Biochemist: A phenylalanine on a β-strand marks our site on the molybdopterin synthase sulfur carrier subunit from Mortierellaceae. The binder is an antibody Fv, numbered sequentially along each chain.

The target is: MTQHFKVLYFASAKDASKTDGDKFEWSDNINAEALTKLLLERHPDLAPILKISMFAVNMEYMDQDNSWTVQPGDEVAIIPPVSGG

The starting design is: VH: EVQLVQSGAEVKKPGASVKVSCKASGYNFTKYSIHWVRQAPGQGLEWIGGIYPLIRATKYRQKFQGRVTMTADTSTSTVYMELSSLRSEDTAVYYCARTEYLITDGGTFLTIGVWGQGTLVTVSS VL: DVQVTQSPSSLSASVGDRVTITCRSSQSTDDPYSFNELSWYLHKPGKAPQLLIYEASNRASGVPDRFSGSGSGTDFTLTISSLQPEDFATYYCMQEDFLIYTFGQGTKVEIK

How do they meet?

Structural biologist: CDR-H2 gathers around that residue, target Phe10, and the hydrophobic Met59, Tyr61 and Ile79. CDR-H3 reaches target Asn58 and Glu75, while CDR-L3 lies across the strands around Leu8. All the structures and outcomes here are computed predictions, not measurements.

Biochemist: What does VH Tyr101Ser, in CDR-H3, do?

Structural biologist: It is predicted to leave binding about the same. The tyrosine rests against target Asn58 and hydrogen-bonds to its backbone, whereas serine makes no lasting contact. Those tyrosine contacts apparently contribute little. The starting design remains the current lead.

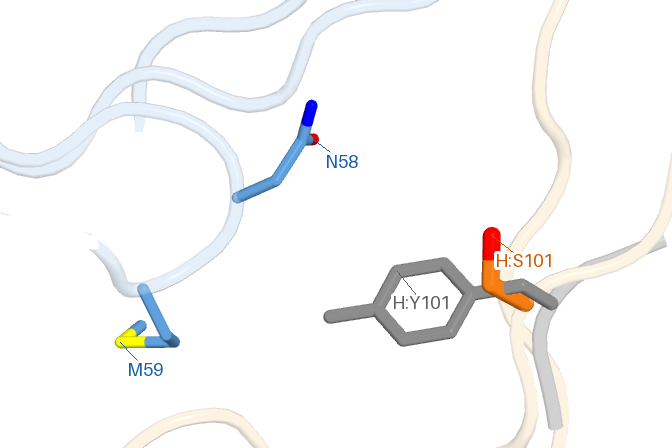
VH Tyr101Ser near target Asn58 and Met59, with the old side chain gray, the new one orange and target residues blue. Throughout, dashed lines are the polar contacts of just the one model drawn; the text goes by what most predictions agree on, which may be fewer bonds.

Biochemist: And VH Leu110His, in the same loop?

Structural biologist: That variant is predicted to bind more tightly, and becomes the current lead. Histidine keeps leucine's contact with target Glu75 and adds a hydrogen bond to Asn58. A polar ring probably suits these polar neighbours better than a purely hydrocarbon side chain.

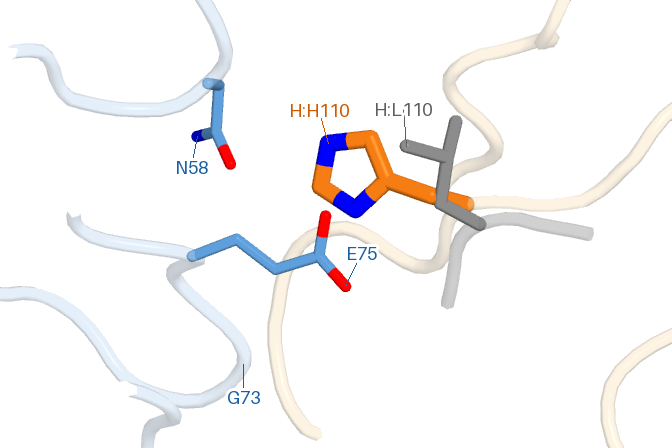
VH Leu110His with target Asn58, Gly73 and Glu75.

Biochemist: What about histidine in CDR-L3, with VL Phe98His?

Structural biologist: The modelled interface deteriorates, so phenylalanine stays. It spreads over target Lys6, Leu8 and the stretch from Asp20 to Lys23, while histidine reaches only Asp20 and Gly21. VL Phe35 picks up target Asp22, but the larger, more hydrophobic ring at VL 98 seems better at covering these strands.

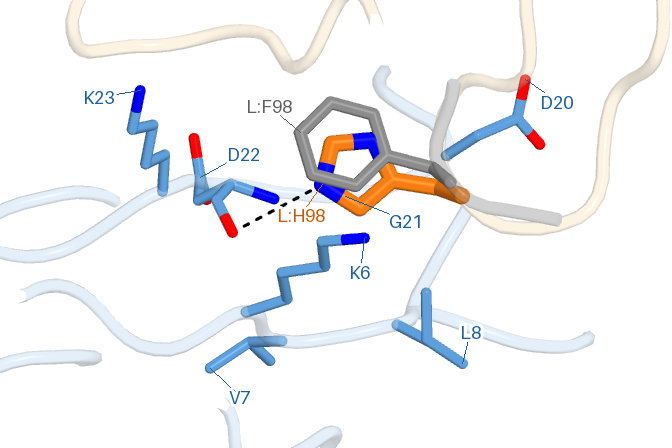
VL Phe98His with target Lys6 to Leu8 and Asp20 to Lys23.

Biochemist: How does VH Gly107Thr fare in CDR-H3?

Structural biologist: Predicted binding hardly moves, and the mutation is not kept. Glycine only grazes target Pro72, and threonine finds no stable partner. Elsewhere, VL Glu96 is no longer near the like-charged target Glu75, and VL Phe98 loses target Lys23, changes that may offset each other.

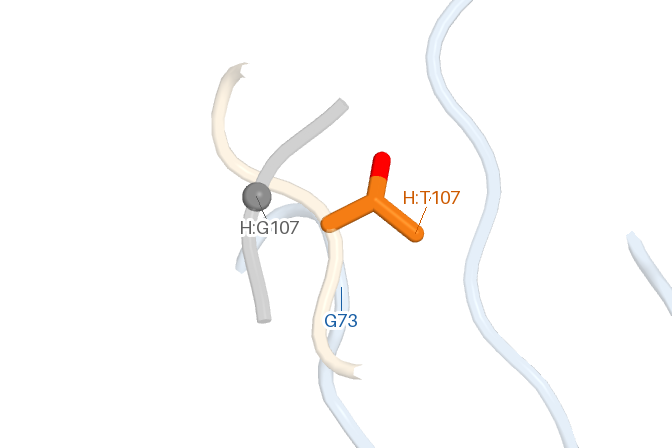
VH Gly107Thr near target Gly73, with the old binder superimposed on the new pose.

Biochemist: And removing a hydroxyl from CDR-H2, with VH Tyr52Phe?

Structural biologist: The modelled interface is about as good as before. Either ring sits against target Phe10 and Met59, suggesting that the hydroxyl is dispensable. VL Glu96 and Phe98 show the same losses as in the previous variant. The current lead keeps its tyrosine.

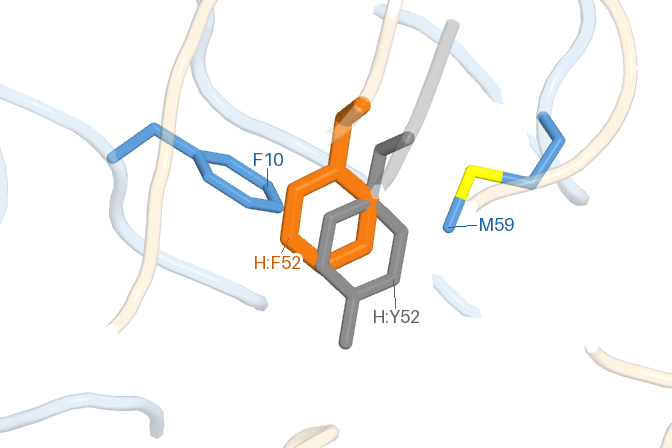
VH Tyr52Phe beside target Phe10 and Met59.

Biochemist: Back in CDR-H3, what happens with VH Tyr101Arg?

Structural biologist: It is predicted to boost binding greatly, and joins VH His110 in the current lead. With that histidine present, tyrosine offers only its hydrogen bond to the backbone of target Asn58. Arginine keeps the bond and also lies against the residue. Meanwhile VH Thr108 settles against target Gly73, and VH Lys59 comes near the like-charged target Lys14.

Since serine makes little difference here, the gain probably comes from something arginine adds. Its positive charge may suit a surface carrying Glu60, Asp74 and Glu75, but it shows no salt bridge, and the contacts do not fully explain so large an effect.

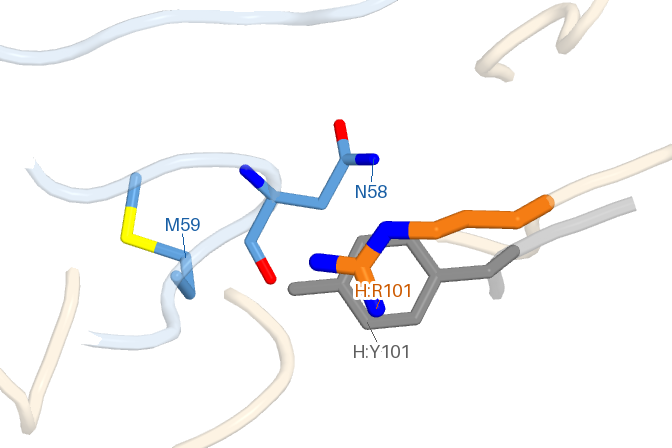
VH Tyr101Arg with target Asn58 and Met59.

Biochemist: What about VH Gly106Leu, further along that loop?

Structural biologist: This variant is predicted to bind more weakly and is set aside. Glycine skims target Gln3, Pro72 and Gly73, while leucine holds no contact. The loop's other interactions shift: VH Asp105 loses its backbone hydrogen bond with target Gln3, and VH Arg101 trades the backbone of target Asn58 for its side chain.

The arginine also gains a salt bridge to target Glu75, and VH Thr108 a backbone hydrogen bond to target Lys6, yet these do not compensate. Glycine may permit a loop shape that fits better overall.

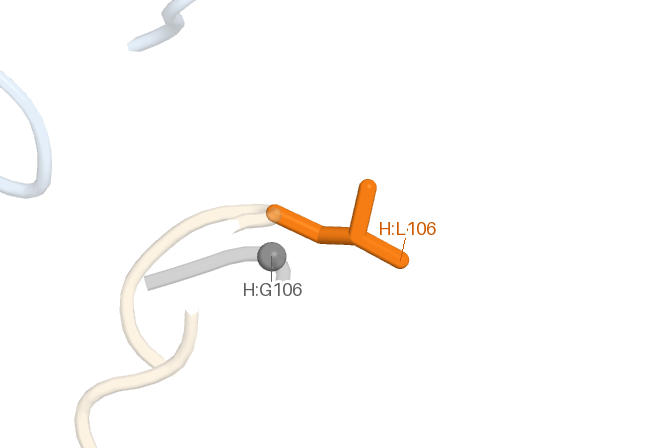
VH Gly106Leu, with the old binder superimposed on the new pose.

Biochemist: And VH Lys31Leu, in CDR-H1?

Structural biologist: The modelled interface deteriorates sharply, so lysine stays. It forms a salt bridge with target Glu60, which leucine merely brushes. The bridge from VL Glu37 to target Lys6 also disappears, although VH His110 gains a hydrogen bond to target Glu75 and VL Phe35 meets target Lys6. The lost charge pairs are the likeliest cause.

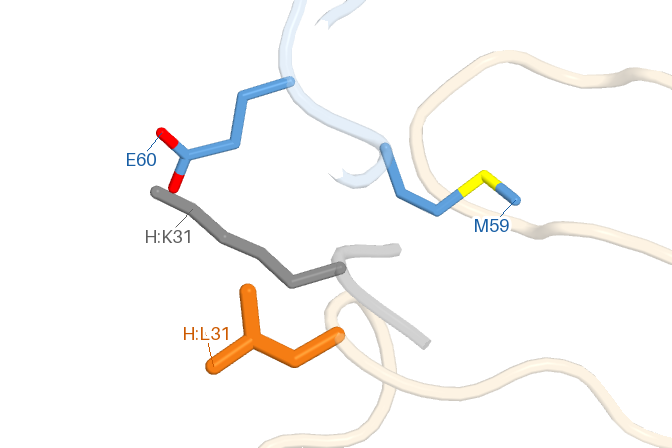
VH Lys31Leu beside target Met59 and Glu60.

Biochemist: What does leucine do in CDR-H3 as VH Thr108Leu?

Structural biologist: Binding is predicted to hold level, and threonine is retained. Both residues touch target Gly73 and make a backbone-to-backbone hydrogen bond with Pro72. That bond needs no particular side chain, which may explain the tolerance.

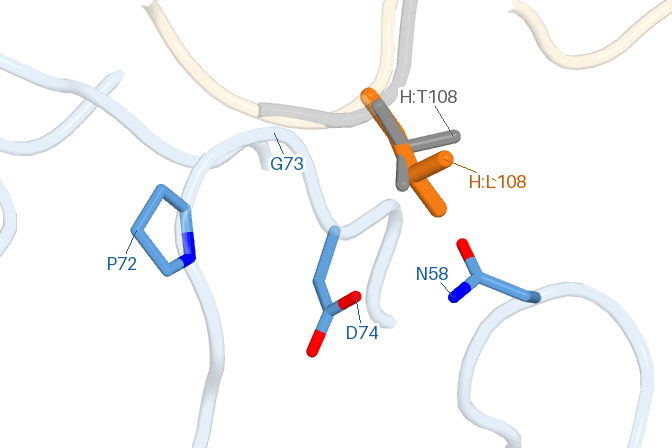
VH Thr108Leu with target Asn58, Pro72, Gly73 and Asp74.

Biochemist: How about VH Leu54Arg, in CDR-H2?

Structural biologist: There is no appreciable predicted change, and it is not carried forward. Leucine lies against target Met59, Glu60 and Tyr61. Arginine keeps Met59 and Tyr61, perhaps through its hydrocarbon stem, but forms no salt bridge with Glu60. Added contacts from VH Lys31 to target Glu60 and VH Ile55 to target Tyr61 may make up the difference.

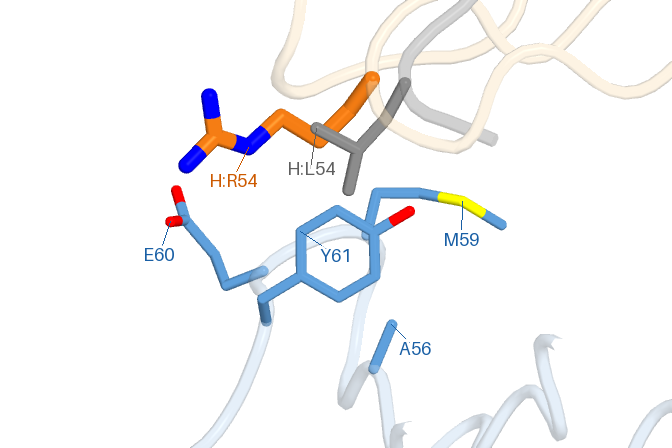
VH Leu54Arg with target Ala56, Met59, Glu60 and Tyr61.

Biochemist: And VH Gly107Lys, in CDR-H3?

Structural biologist: That is predicted to diminish binding, so glycine remains. In the current lead, glycine lightly touches target Gln3 and Pro72. Lysine presses against Pro72 and Gly73, and VL Tyr33 gains target Thr2, but VH Asp105 loses its backbone hydrogen bond with target Gln3. Threonine is tolerated in an earlier lead, so lysine's length or charge may be what disturbs the loop.

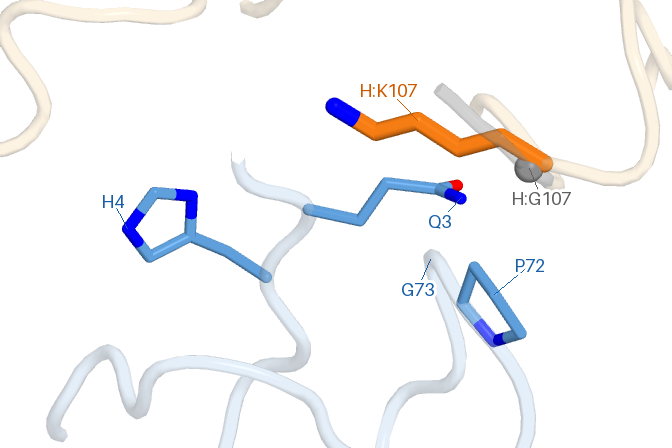
VH Gly107Lys with target Gln3, His4, Pro72 and Gly73.

Biochemist: What comes of VL Tyr33Glu, in CDR-L1?

Structural biologist: It is predicted to bind about as tightly as the current lead, which stands. Tyrosine contacts target His4 and Lys23, with a backbone hydrogen bond to the latter. Glutamate keeps that bond and the His4 contact, exchanging the packing against Lys23 for a hydrogen bond to His4. It looks like an even trade.

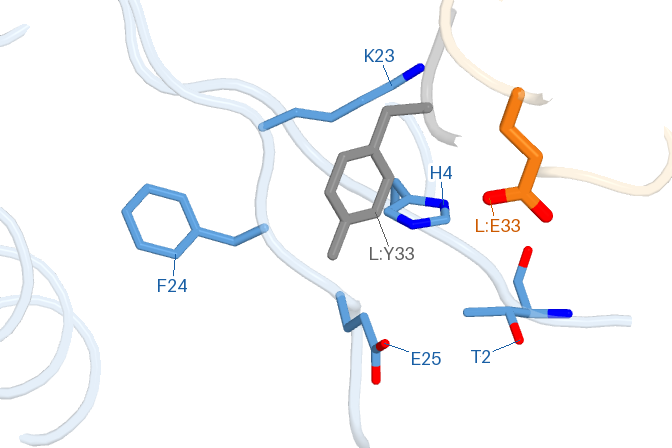
VL Tyr33Glu with target Thr2, His4 and Lys23 to Glu25.

Biochemist: And removing a CDR-H3 side chain, with VH Asp105Gly?

Structural biologist: The modelled interface is no better or worse overall, and aspartate stays. Its backbone hydrogen bond with target Gln3 gives way to a glancing contact. This is a useful check: losing that bond alone probably does not explain the results for VH Gly106Leu and Gly107Lys.

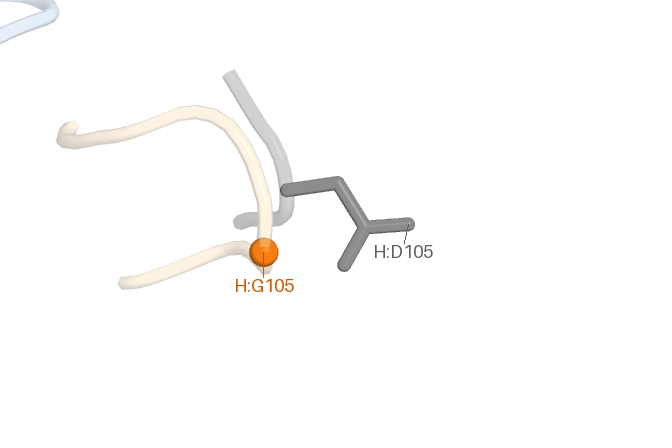
A close-up of VH Asp105Gly.

Biochemist: What about VH Lys59Ser, in CDR-H2?

Structural biologist: Predicted binding is much the same, so the current lead is unchanged. Lysine touches target Phe10 and forms a salt bridge with Asp20, but also sits near the positive Lys14. Serine gives up all of these, while VL Leu99 gains contact with target Asp20. The lost attraction and relieved repulsion may roughly cancel.

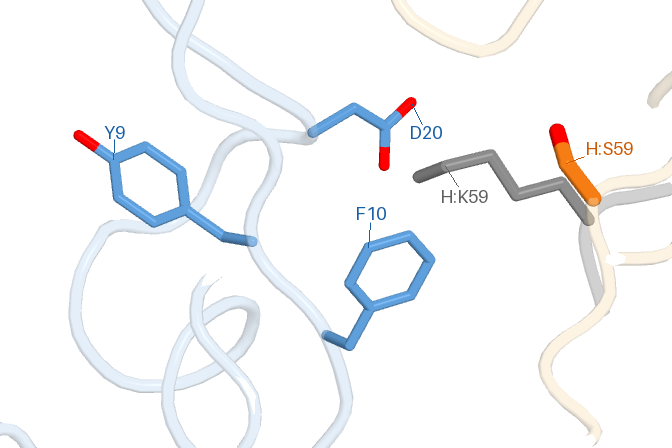
VH Lys59Ser with target Tyr9, Phe10 and Asp20.

Biochemist: And reversing a CDR-L3 charge, with VL Glu96Lys?

Structural biologist: The modelled interface improves, making this variant the current lead. Glutamate pairs with target Lys6 but lies close to the negative Glu75. Lysine instead forms a salt bridge with Glu75, and target Lys6 still has VL Glu37 as a partner. Turning repulsion into attraction is the likely benefit. Elsewhere, VH Ile55 gains target Tyr61 and VL Leu99 gains target Asp20, while VH Lys59 leaves target Phe10.

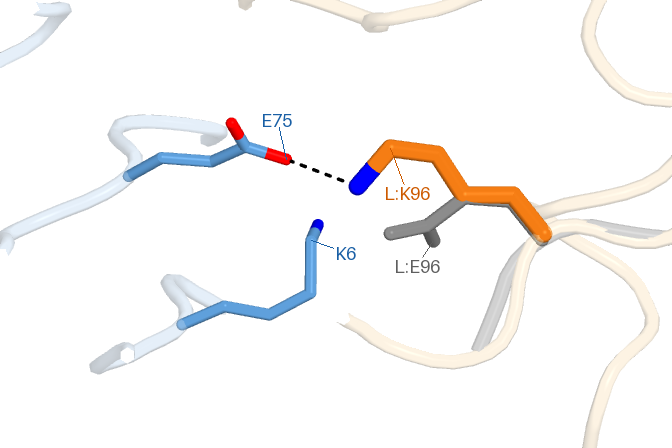
VL Glu96Lys with target Lys6 and Glu75.

Biochemist: How does VH Thr30Asn fare in CDR-H1?

Structural biologist: It is predicted to make little difference and is not kept. Both residues only brush target Met59, so this position seems peripheral.

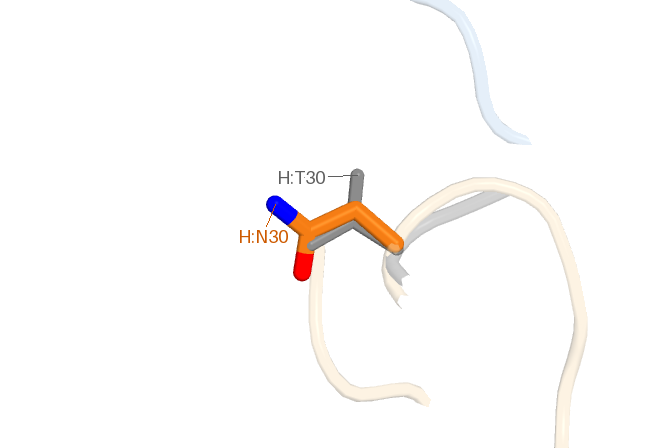
A close-up of VH Thr30Asn.

Biochemist: Which design comes out best overall?

Structural biologist: The one carrying VH Tyr101Arg/Leu110His and VL Glu96Lys. It is predicted to bind far more tightly than the starting design, and its interface is modelled with confidence.

Its sequence is: VH: EVQLVQSGAEVKKPGASVKVSCKASGYNFTKYSIHWVRQAPGQGLEWIGGIYPLIRATKYRQKFQGRVTMTADTSTSTVYMELSSLRSEDTAVYYCARTERLITDGGTFHTIGVWGQGTLVTVSS VL: DVQVTQSPSSLSASVGDRVTITCRSSQSTDDPYSFNELSWYLHKPGKAPQLLIYEASNRASGVPDRFSGSGSGTDFTLTISSLQPEDFATYYCMQKDFLIYTFGQGTKVEIK

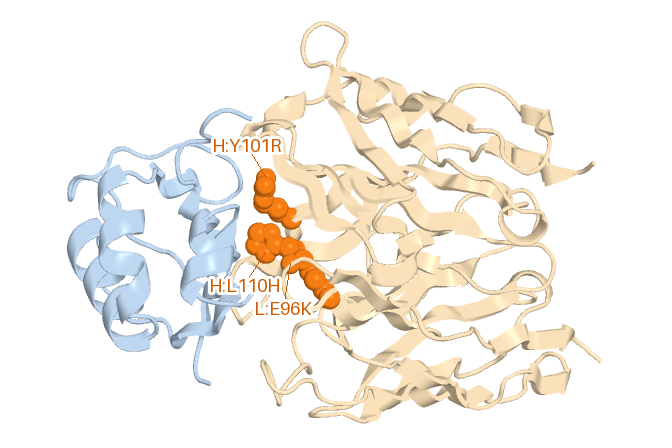
The whole final complex, with the target pale blue, the binder pale orange, and the side chains of VH Tyr101Arg/Leu110His and VL Glu96Lys as orange spheres.

Biochemist: So what does this target want from a binder?

Structural biologist: The predictions favor positive or hydrogen-bonding side chains along its acidic, polar patch. That means lysine at VH 31 for target Glu60, lysine at VL 96 for target Glu75, and arginine at VH 101 against target Asn58. Histidine suits VH 110, where it ends up against target Glu75 and hydrogen-bonded to the backbone of Gly73.

They also favor a large hydrophobic ring at VL 98, lying with VL Leu99 over target Leu8. VH Tyr52, Leu54 and Ile55 cover the patch around target Phe10, Met59 and Tyr61, with phenylalanine tolerated at VH 52 and arginine at VH 54.

The predictions argue against removing the charge at VH 31, putting histidine at VL 98, leaving an acid facing target Glu75, or replacing the CDR-H3 glycines with leucine at VH 106 or lysine at VH 107. Added positive charge appears useful only where it is well placed: it brings nothing at VH 54 and is predicted to diminish binding at VH 107.